# Fitting a nanobody to a staphylococcal nuclease

A tryptophan sits on a beta strand of *Staphylococcus intermedius* thermonuclease, offering a broad aromatic ring among charged neighbors. It is the landmark of the site that this nanobody is modelled to cover.

Target sequence: PFKKSSTDVRGESYLVKRVIDGDTIIIDKDGQDERVRLIGVDTPETVKPNTPVQPYGKAASNFTKKHLTNQRVRLEYDREPKDKYGRTLAYVWLGDEMFNVKLAKEGLARAKFYPPNDKYRILIEQAQKEAQKKQLNIWER

Starting nanobody: QLQLVESGGGLVQAGGSMRLSCAASRNIELFTMGWHRQAPGKQRELVAKIGRFSINYADSVKGRFTISRDNTKNTVYLQMNSLKVEDTAVYYCAAKAIFADGIYWGQGTQVTVSS

Predicted complex (target, then binder):
Amino acid sequence: PFKKSSTDVRGESYLVKRVIDGDTIIIDKDGQDERVRLIGVDTPETVKPNTPVQPYGKAASNFTKKHLTNQRVRLEYDREPKDKYGRTLAYVWLGDEMFNVKLAKEGLARAKFYPPNDKYRILIEQAQKEAQKKQLNIWER
Amino acid sequence: QLQLVESGGGLVQAGGSMRLSCAASRNIELFTMGWHRQAPGKQRELVAKIGRFSINYADSVKGRFTISRDNTKNTVYLQMNSLKVEDTAVYYCAAKAIFADGIYWGQGTQVTVSS
């Protein structure tokens, strides 16, 4: 019943090469660029053609850049590891902290889930609720 | 609201082994769990902690102690081998939620290592 320490802490990490927007990053996986979309969160639009940048989109993008660029992250997959566009869908861990939750807790992303990928729905929705109570960023009055 | 109850402490001879347990009142999957100890006249110190992806040990216990967790039983363990007299202390279970401030503490269990 006891896991050895090495098996409990193991998990391959990947370098984050660049940030596309608040909820989308590029990692180096075995020498290849891989596009990763964070499950359960939706940051305001910044890169949609012919559309003005939405409020707090730049803030969300800058936050993700500040925290993840050139850092090593670990990926946790849900039931569907890729979307129809070929992007990897994952919960992104920086150390023992889930970045998906951090975005929601800072008020920089809305909780948004697409079945069947809802493993951490309650956690991320709670983080959003806390940000709403504190009127952070997206939720300011 | 998380309650932690330690058990397994007692008297053991130097060179011996002992396992401590920490039962949590609810699911601990998203907590960083740890063991701290406080010897008489000393400050409380981290012994070991176990997060989602990492395990850390104090230098003084590395190679002798192993922290582990069983999330199905909401329990954290500290296997202590090759015990030394200087390991004598009250051992406390600690828990910190990944996304929250604050640390939950147990009441402690006494470990006494005799020569």

Every structure and binding outcome here is a computer prediction, with no assay behind it. Residues are numbered sequentially along each chain, not by an antibody scheme. Each trial alters the best design so far, called the parent, mostly in its three binding loops, CDR1 to CDR3.

## Around target Trp93

The first trial is Phe53Leu, in CDR2. The original ring rests against target Arg74 and Trp93, while its backbone hydrogen-bonds to Asp96. The substitution is likely a large setback, and no reliable pose emerges. Leucine is hydrophobic too, so what it lacks is probably the flat aromatic face that suits arginine and tryptophan.

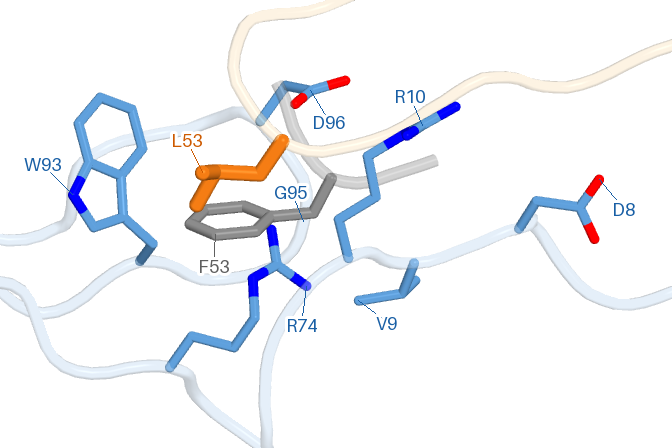
Phe53Leu, with the old side chain gray, the new one orange, and target residues including Arg74, Trp93 and Asp96 blue. Throughout, dashed lines are the polar contacts of just the one model drawn; the text goes by what most predictions agree on, which may be fewer bonds.

Next comes Arg52Lys/Asn56Thr/Phe99Gly. Arg52 forms a salt bridge with target Glu76 and touches Trp93, Asp96 and Tyr120, close to the like-charged Lys119. Binder Asn56 has no steady partner, and Phe99, in CDR3, meets target Val101, Leu123 and Lys105. In this variant, the predicted bond is far stronger than in the parent, and all three substitutions carry forward.

Lys52 keeps the salt bridge, Thr56 hydrogen-bonds to target Thr7, and the Gly99 backbone bonds to target Glu97 and Lys105. Binder Tyr57 and Asp59 also pair backbones with target Ser6 and Lys4. That strand-like pairing may explain the gain, though no single substitution can claim it.

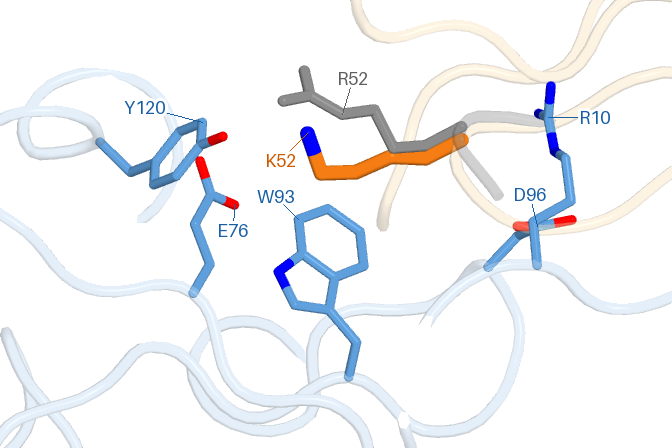
Arg52Lys near target Glu76, Trp93 and Asp96, with the old binder laid onto the new pose.

Glu29Tyr changes a CDR1 residue with no steady target contact. Versus the parent, it is predicted to bind about equally well, and it is not kept. The tyrosine only grazes target Glu76, Lys119 and Tyr120, probably burying too little surface to matter.

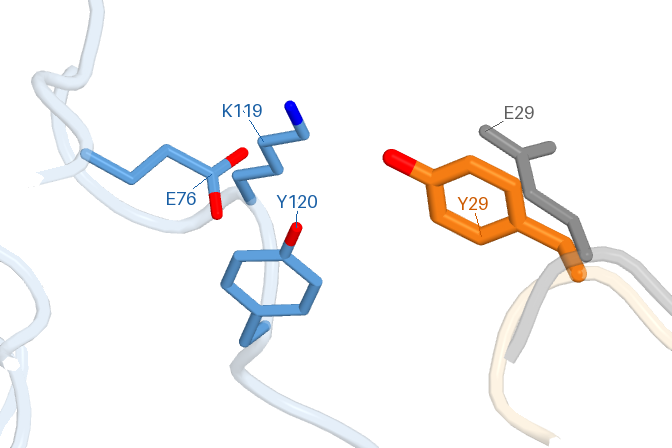
Glu29Tyr beside target Glu76, Lys119 and Tyr120.

Gly51Trp/Lys52Ile/Thr56Asn replaces a glycine that brushes target Asp96, the lysine paired with Glu76, and the threonine bonded to Thr7. Predicted recognition of the target is far poorer, with no dependable pose. Crowding at position 51 and loss of the salt bridge are both plausible causes, but cannot be separated here.

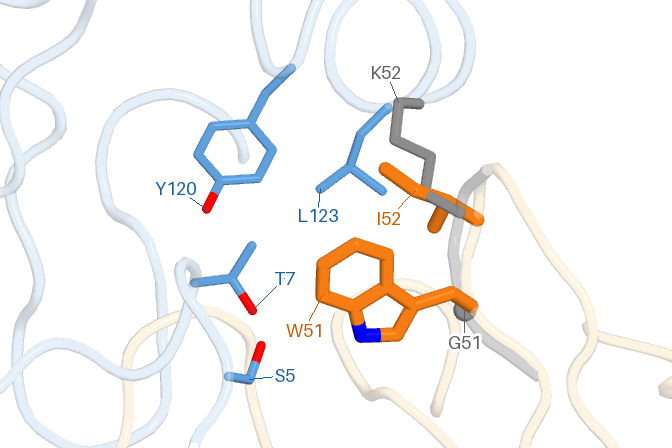
Lys52Ile and Gly51Trp with target Ser5, Thr7, Tyr120 and Leu123, the old binder laid onto the new pose.

## The target's Asp96 loop and neighboring strand

Ser54His/Gly99Trp/Ala100Trp enlarges three small residues. Ser54 touches target Val9 and hydrogen-bonds to Asp96, Gly99 bonds to target Glu97 and Lys105, and Ala100 skims that same lysine. The combination is likely a setback. Yet His54 bonds to target Arg74 and Asp96, Trp99 lies against target Val101 and Leu123, and Trp100 reaches target His67 and Leu94. These added contacts do not explain the loss.

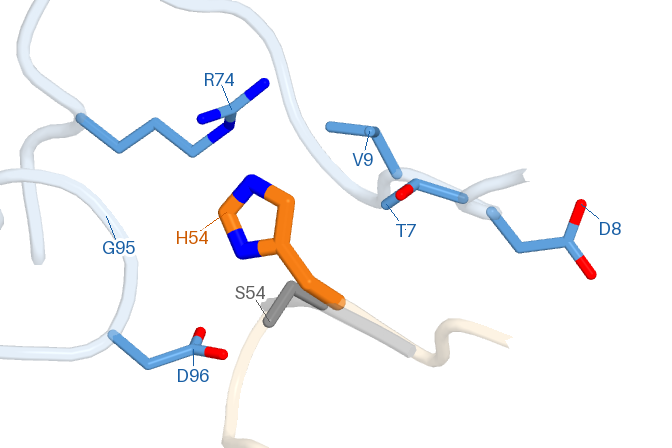
Ser54His among target Thr7, Val9, Arg74 and Asp96.

Ile98Lys puts a charge where CDR3 nestles against target Trp93, Val101 and Leu123. The modelled bond is slightly weaker than in the parent. The lysine lies against target Glu97 instead, suggesting a modest cost for leaving the hydrophobic patch.

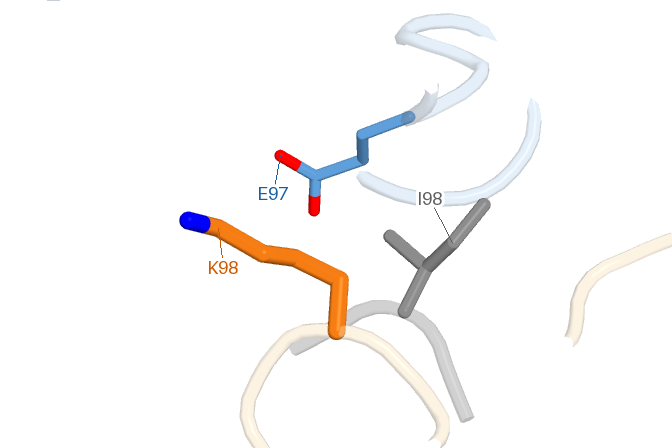
Ile98Lys by target Glu97, with the old binder laid onto the new pose.

In Ile55Asn/Ala58Trp/Asp101Gln, the isoleucine being replaced pairs backbones with target Asp8. The alanine scarcely reaches target Lys4 and Ser5, and the aspartate only brushes Lys105. Versus the parent, the variant is expected to bind about equally well, and it is set aside. Asn55 adds a hydrogen bond to target Arg10, and Trp58 one to the backbone of target Phe2. Losses elsewhere, including binder Ile98's contact with target Leu123, may offset them.

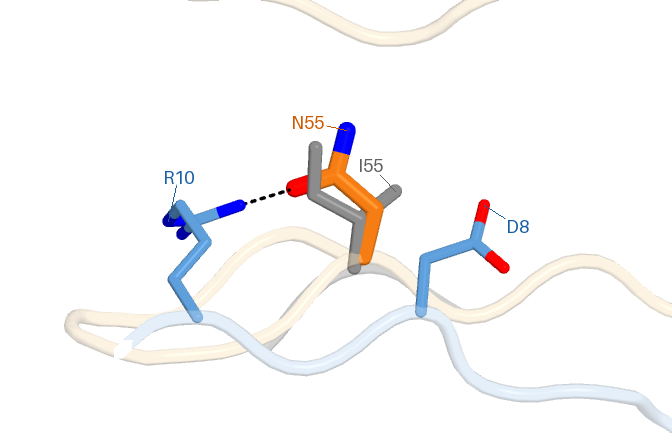
Ile55Asn alongside target Asp8 and Arg10.

## CDR3 at the helices, CDR2 at the loop

Gly99Phe restores the starting residue where glycine's backbone bonds to target Glu97 and Lys105. Computed recognition of the target is poorer. The phenylalanine touches target Leu123 but gives up the Glu97 bond, and binder Lys96 loses its salt bridge to that glutamate. This isolated reversal suggests that glycine contributes to the earlier three-part gain.

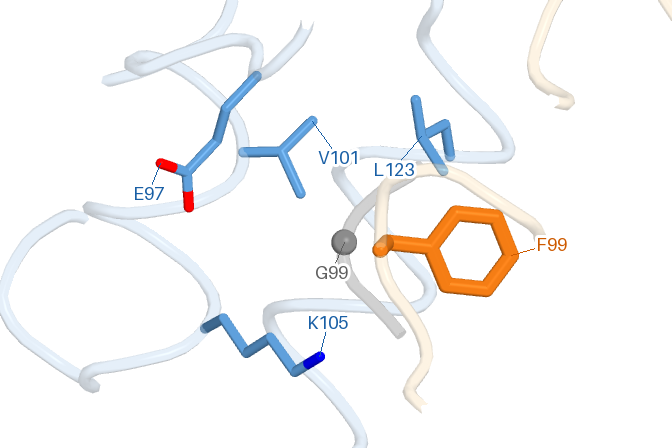
Gly99Phe with target Glu97, Val101, Lys105 and Leu123.

Gly99His replaces the same glycine with a more polar ring. It is likely a wash, so glycine stays. Histidine keeps the bond to target Lys105 and settles against Glu97, Met98, Val101 and Leu123. The binder's Lys96 salt bridge disappears here too, so that loss alone cannot explain phenylalanine's result. Histidine may compensate by fitting this partly charged surface better.

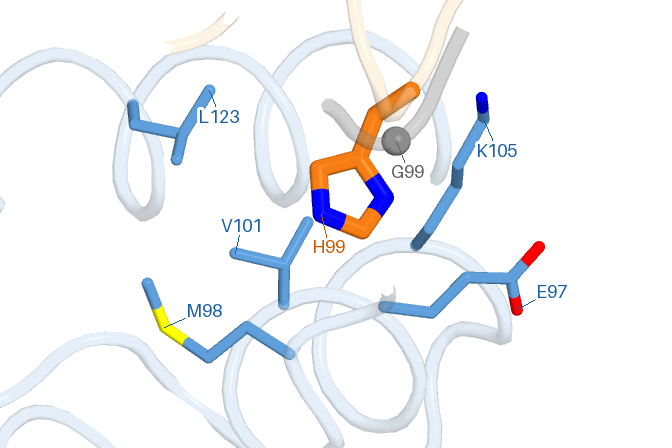
Gly99His against target Glu97, Met98, Val101 and Leu123.

Thr32Arg/Ile55Thr/Gly99His combines that histidine with changes to a CDR1 threonine grazing target Asp96 and the isoleucine paired with Asp8. The predicted bond is weaker than in the parent. Arg32 hardly engages the target, Thr55 keeps the backbone pairing, and His99 hydrogen-bonds to target Glu97 and Met98. Binder Ser54 loses its backbone bond to target Asp96. Since histidine alone is neutral, the cost probably comes from the other substitutions or from the combination.

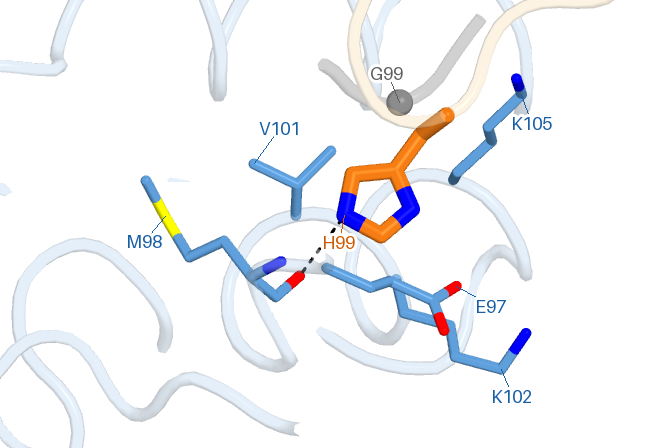
Gly99His with target Glu97, Met98, Val101 and Lys105.

Ser54Tyr alters just the serine that touches target Val9 and bonds to Asp96. Versus the parent, it is predicted to bind worse. Tyrosine spreads across target Thr7, Val9 and Gly95 and bonds to Arg74, but loses the side-chain bond to Asp96. A short hydroxyl group seems to fit this spot better than a ring.

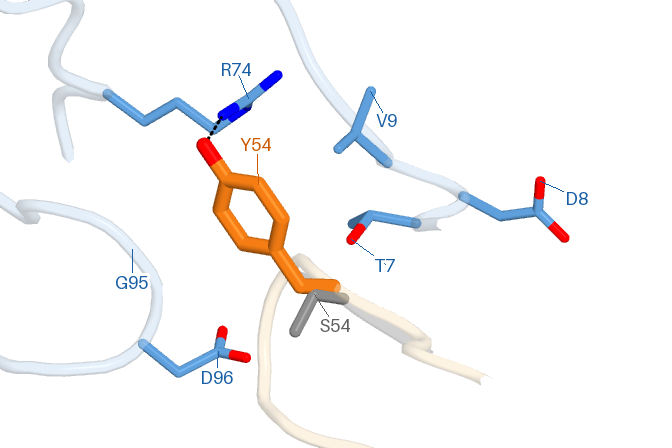
Ser54Tyr among target Thr7, Val9, Arg74 and Asp96.

Gly51Ser/Ala97Gly/Gly99Phe changes the glycine near target Asp96, an alanine with no steady contact, and the glycine bonded to Glu97 and Lys105. Modelled recognition is poorer. Ser51 hydrogen-bonds to target Asp96, but binder residues 52 to 54 all lose their backbone bonds to it. Phe99 reaches target Gln126, Ala127 and Glu130. Both the disrupted network and the phenylalanine, unfavorable on its own, may contribute.

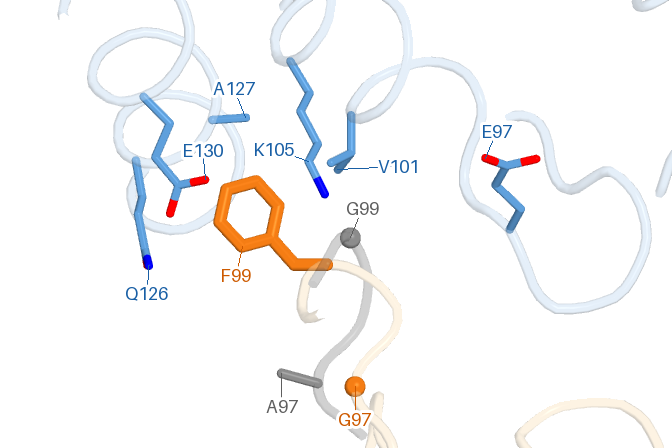
Gly99Phe and Ala97Gly with target Val101, Lys105, Gln126 and Glu130.

## Around target Arg10 and Asp96

Ile55Thr now appears alone, at the position whose backbone pairs with target Asp8. It is likely a slight improvement and becomes the parent. Threonine keeps the pairing and hydrogen-bonds to target Arg10, as does the backbone of binder Ser54. Its branched shape, like isoleucine's, suits an extended strand, and the added hydroxyl probably supplies the small advantage.

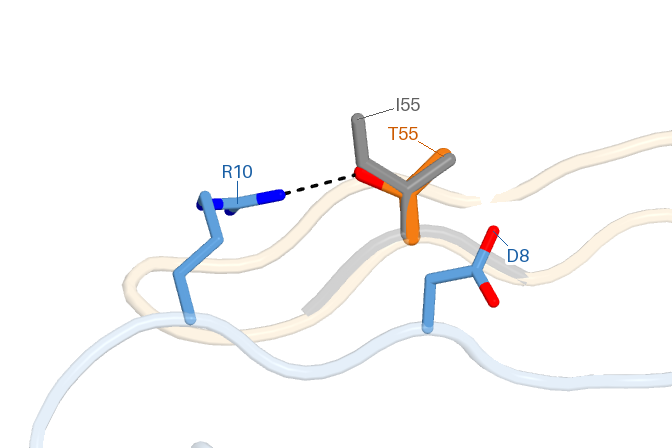
Ile55Thr beside target Asp8 and Arg10.

Ser54Lys/Thr55Ile/Gly99Trp replaces residues that hydrogen-bond to target Asp96, Arg10 and Glu97, respectively. In this variant, the computed bond is far weaker than in the parent. Lys54 and Ile55 lack their predecessors' side-chain bonds, Trp99 simply leans on target Leu123, and binder Gly51 and Lys52 let go of target Arg10. The combined loss of polar contacts is a plausible cause.

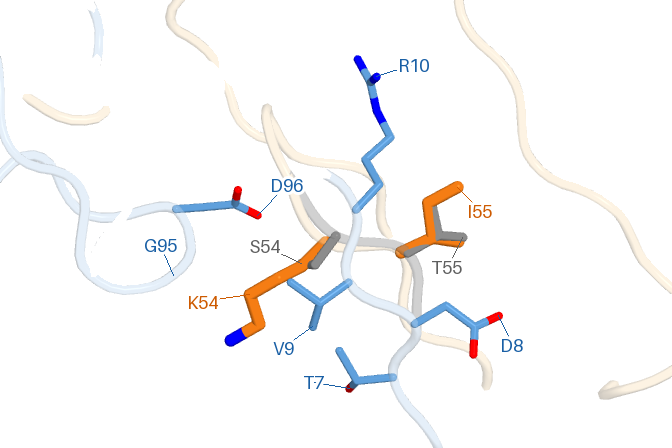
Ser54Lys and Thr55Ile with target Asp8, Val9, Arg10 and Asp96.

Thr32Asn changes the CDR1 threonine that only skims target Asp96. Versus the parent, it is predicted to bind better, and it is kept. Asparagine hydrogen-bonds to the target's Asp96 backbone and to Glu97. Its amide appears to have a reach and geometry suited to this loop, where neither threonine nor arginine finds a firm contact.

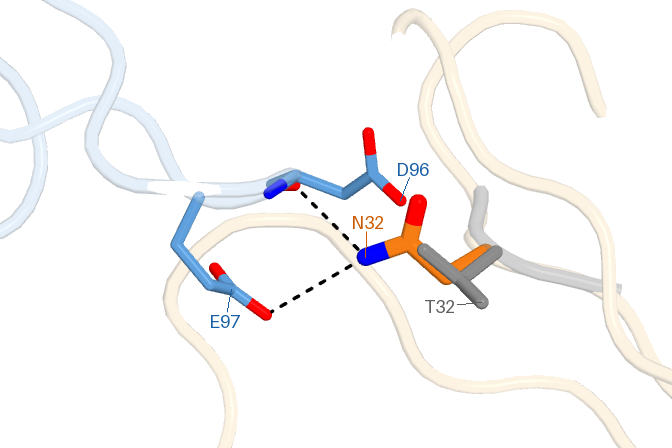
Thr32Asn next to target Asp96 and Glu97.

Phe53Glu replaces the ring lying against target Arg74 and Trp93, at a position whose backbone bonds to Arg10 and Asp96. Predicted recognition is far poorer, with no trustworthy pose. As with leucine, losing the aromatic face is the likely problem, and a negative charge near target Asp96 may add to it.

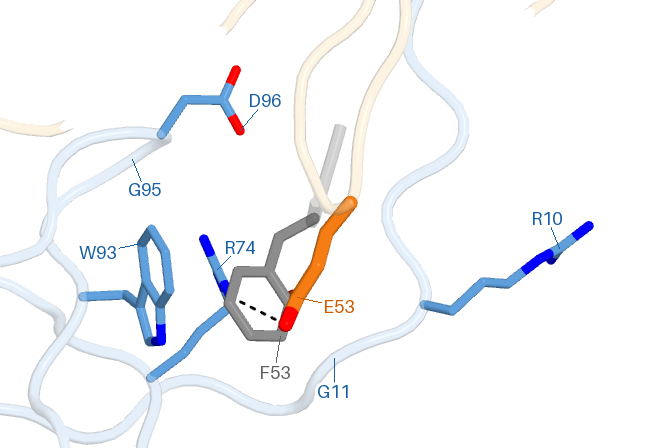
Phe53Glu with target Arg10, Arg74, Trp93 and Asp96.

## The whole interface

The best design carries Thr32Asn/Arg52Lys/Ile55Thr/Asn56Thr/Phe99Gly. It has a confidently modelled interface and is predicted to bind far better than the starting nanobody.

Final sequence: QLQLVESGGGLVQAGGSMRLSCAASRNIELFNMGWHRQAPGKQRELVAKIGKFSTTYADSVKGRFTISRDNTKNTVYLQMNSLKVEDTAVYYCAAKAIGADGIYWGQGTQVTVSS

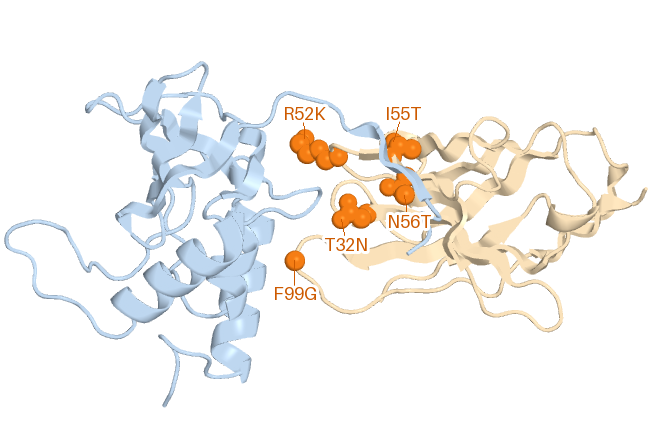
The final complex, with the target pale blue, the binder pale orange, and side chains that differ from the start as orange spheres.

The predictions favor a binder anchored by CDR2, with aromatic Phe53 against target Arg74 and Trp93 and a positive residue at 52 facing target Glu76. Compact residues surround that anchor: glycine at 51, serine at 54 for target Asp96, and threonines at 55 and 56 for target Arg10 and Thr7. The backbones of binder residues 55, 57 and 59 pair with the target's N-terminal stretch.

In the other loops, they favor asparagine at 32, hydrophobic isoleucine at 98, and glycine at 99, where histidine is tolerated. They argue against removing the ring at 53, adding bulk at 54, or placing phenylalanine at 99, and both combinations containing Trp99 also fall behind. On this target, well-placed hydrogen bonds from small residues tend to do more for predicted binding than extra surface from large ones.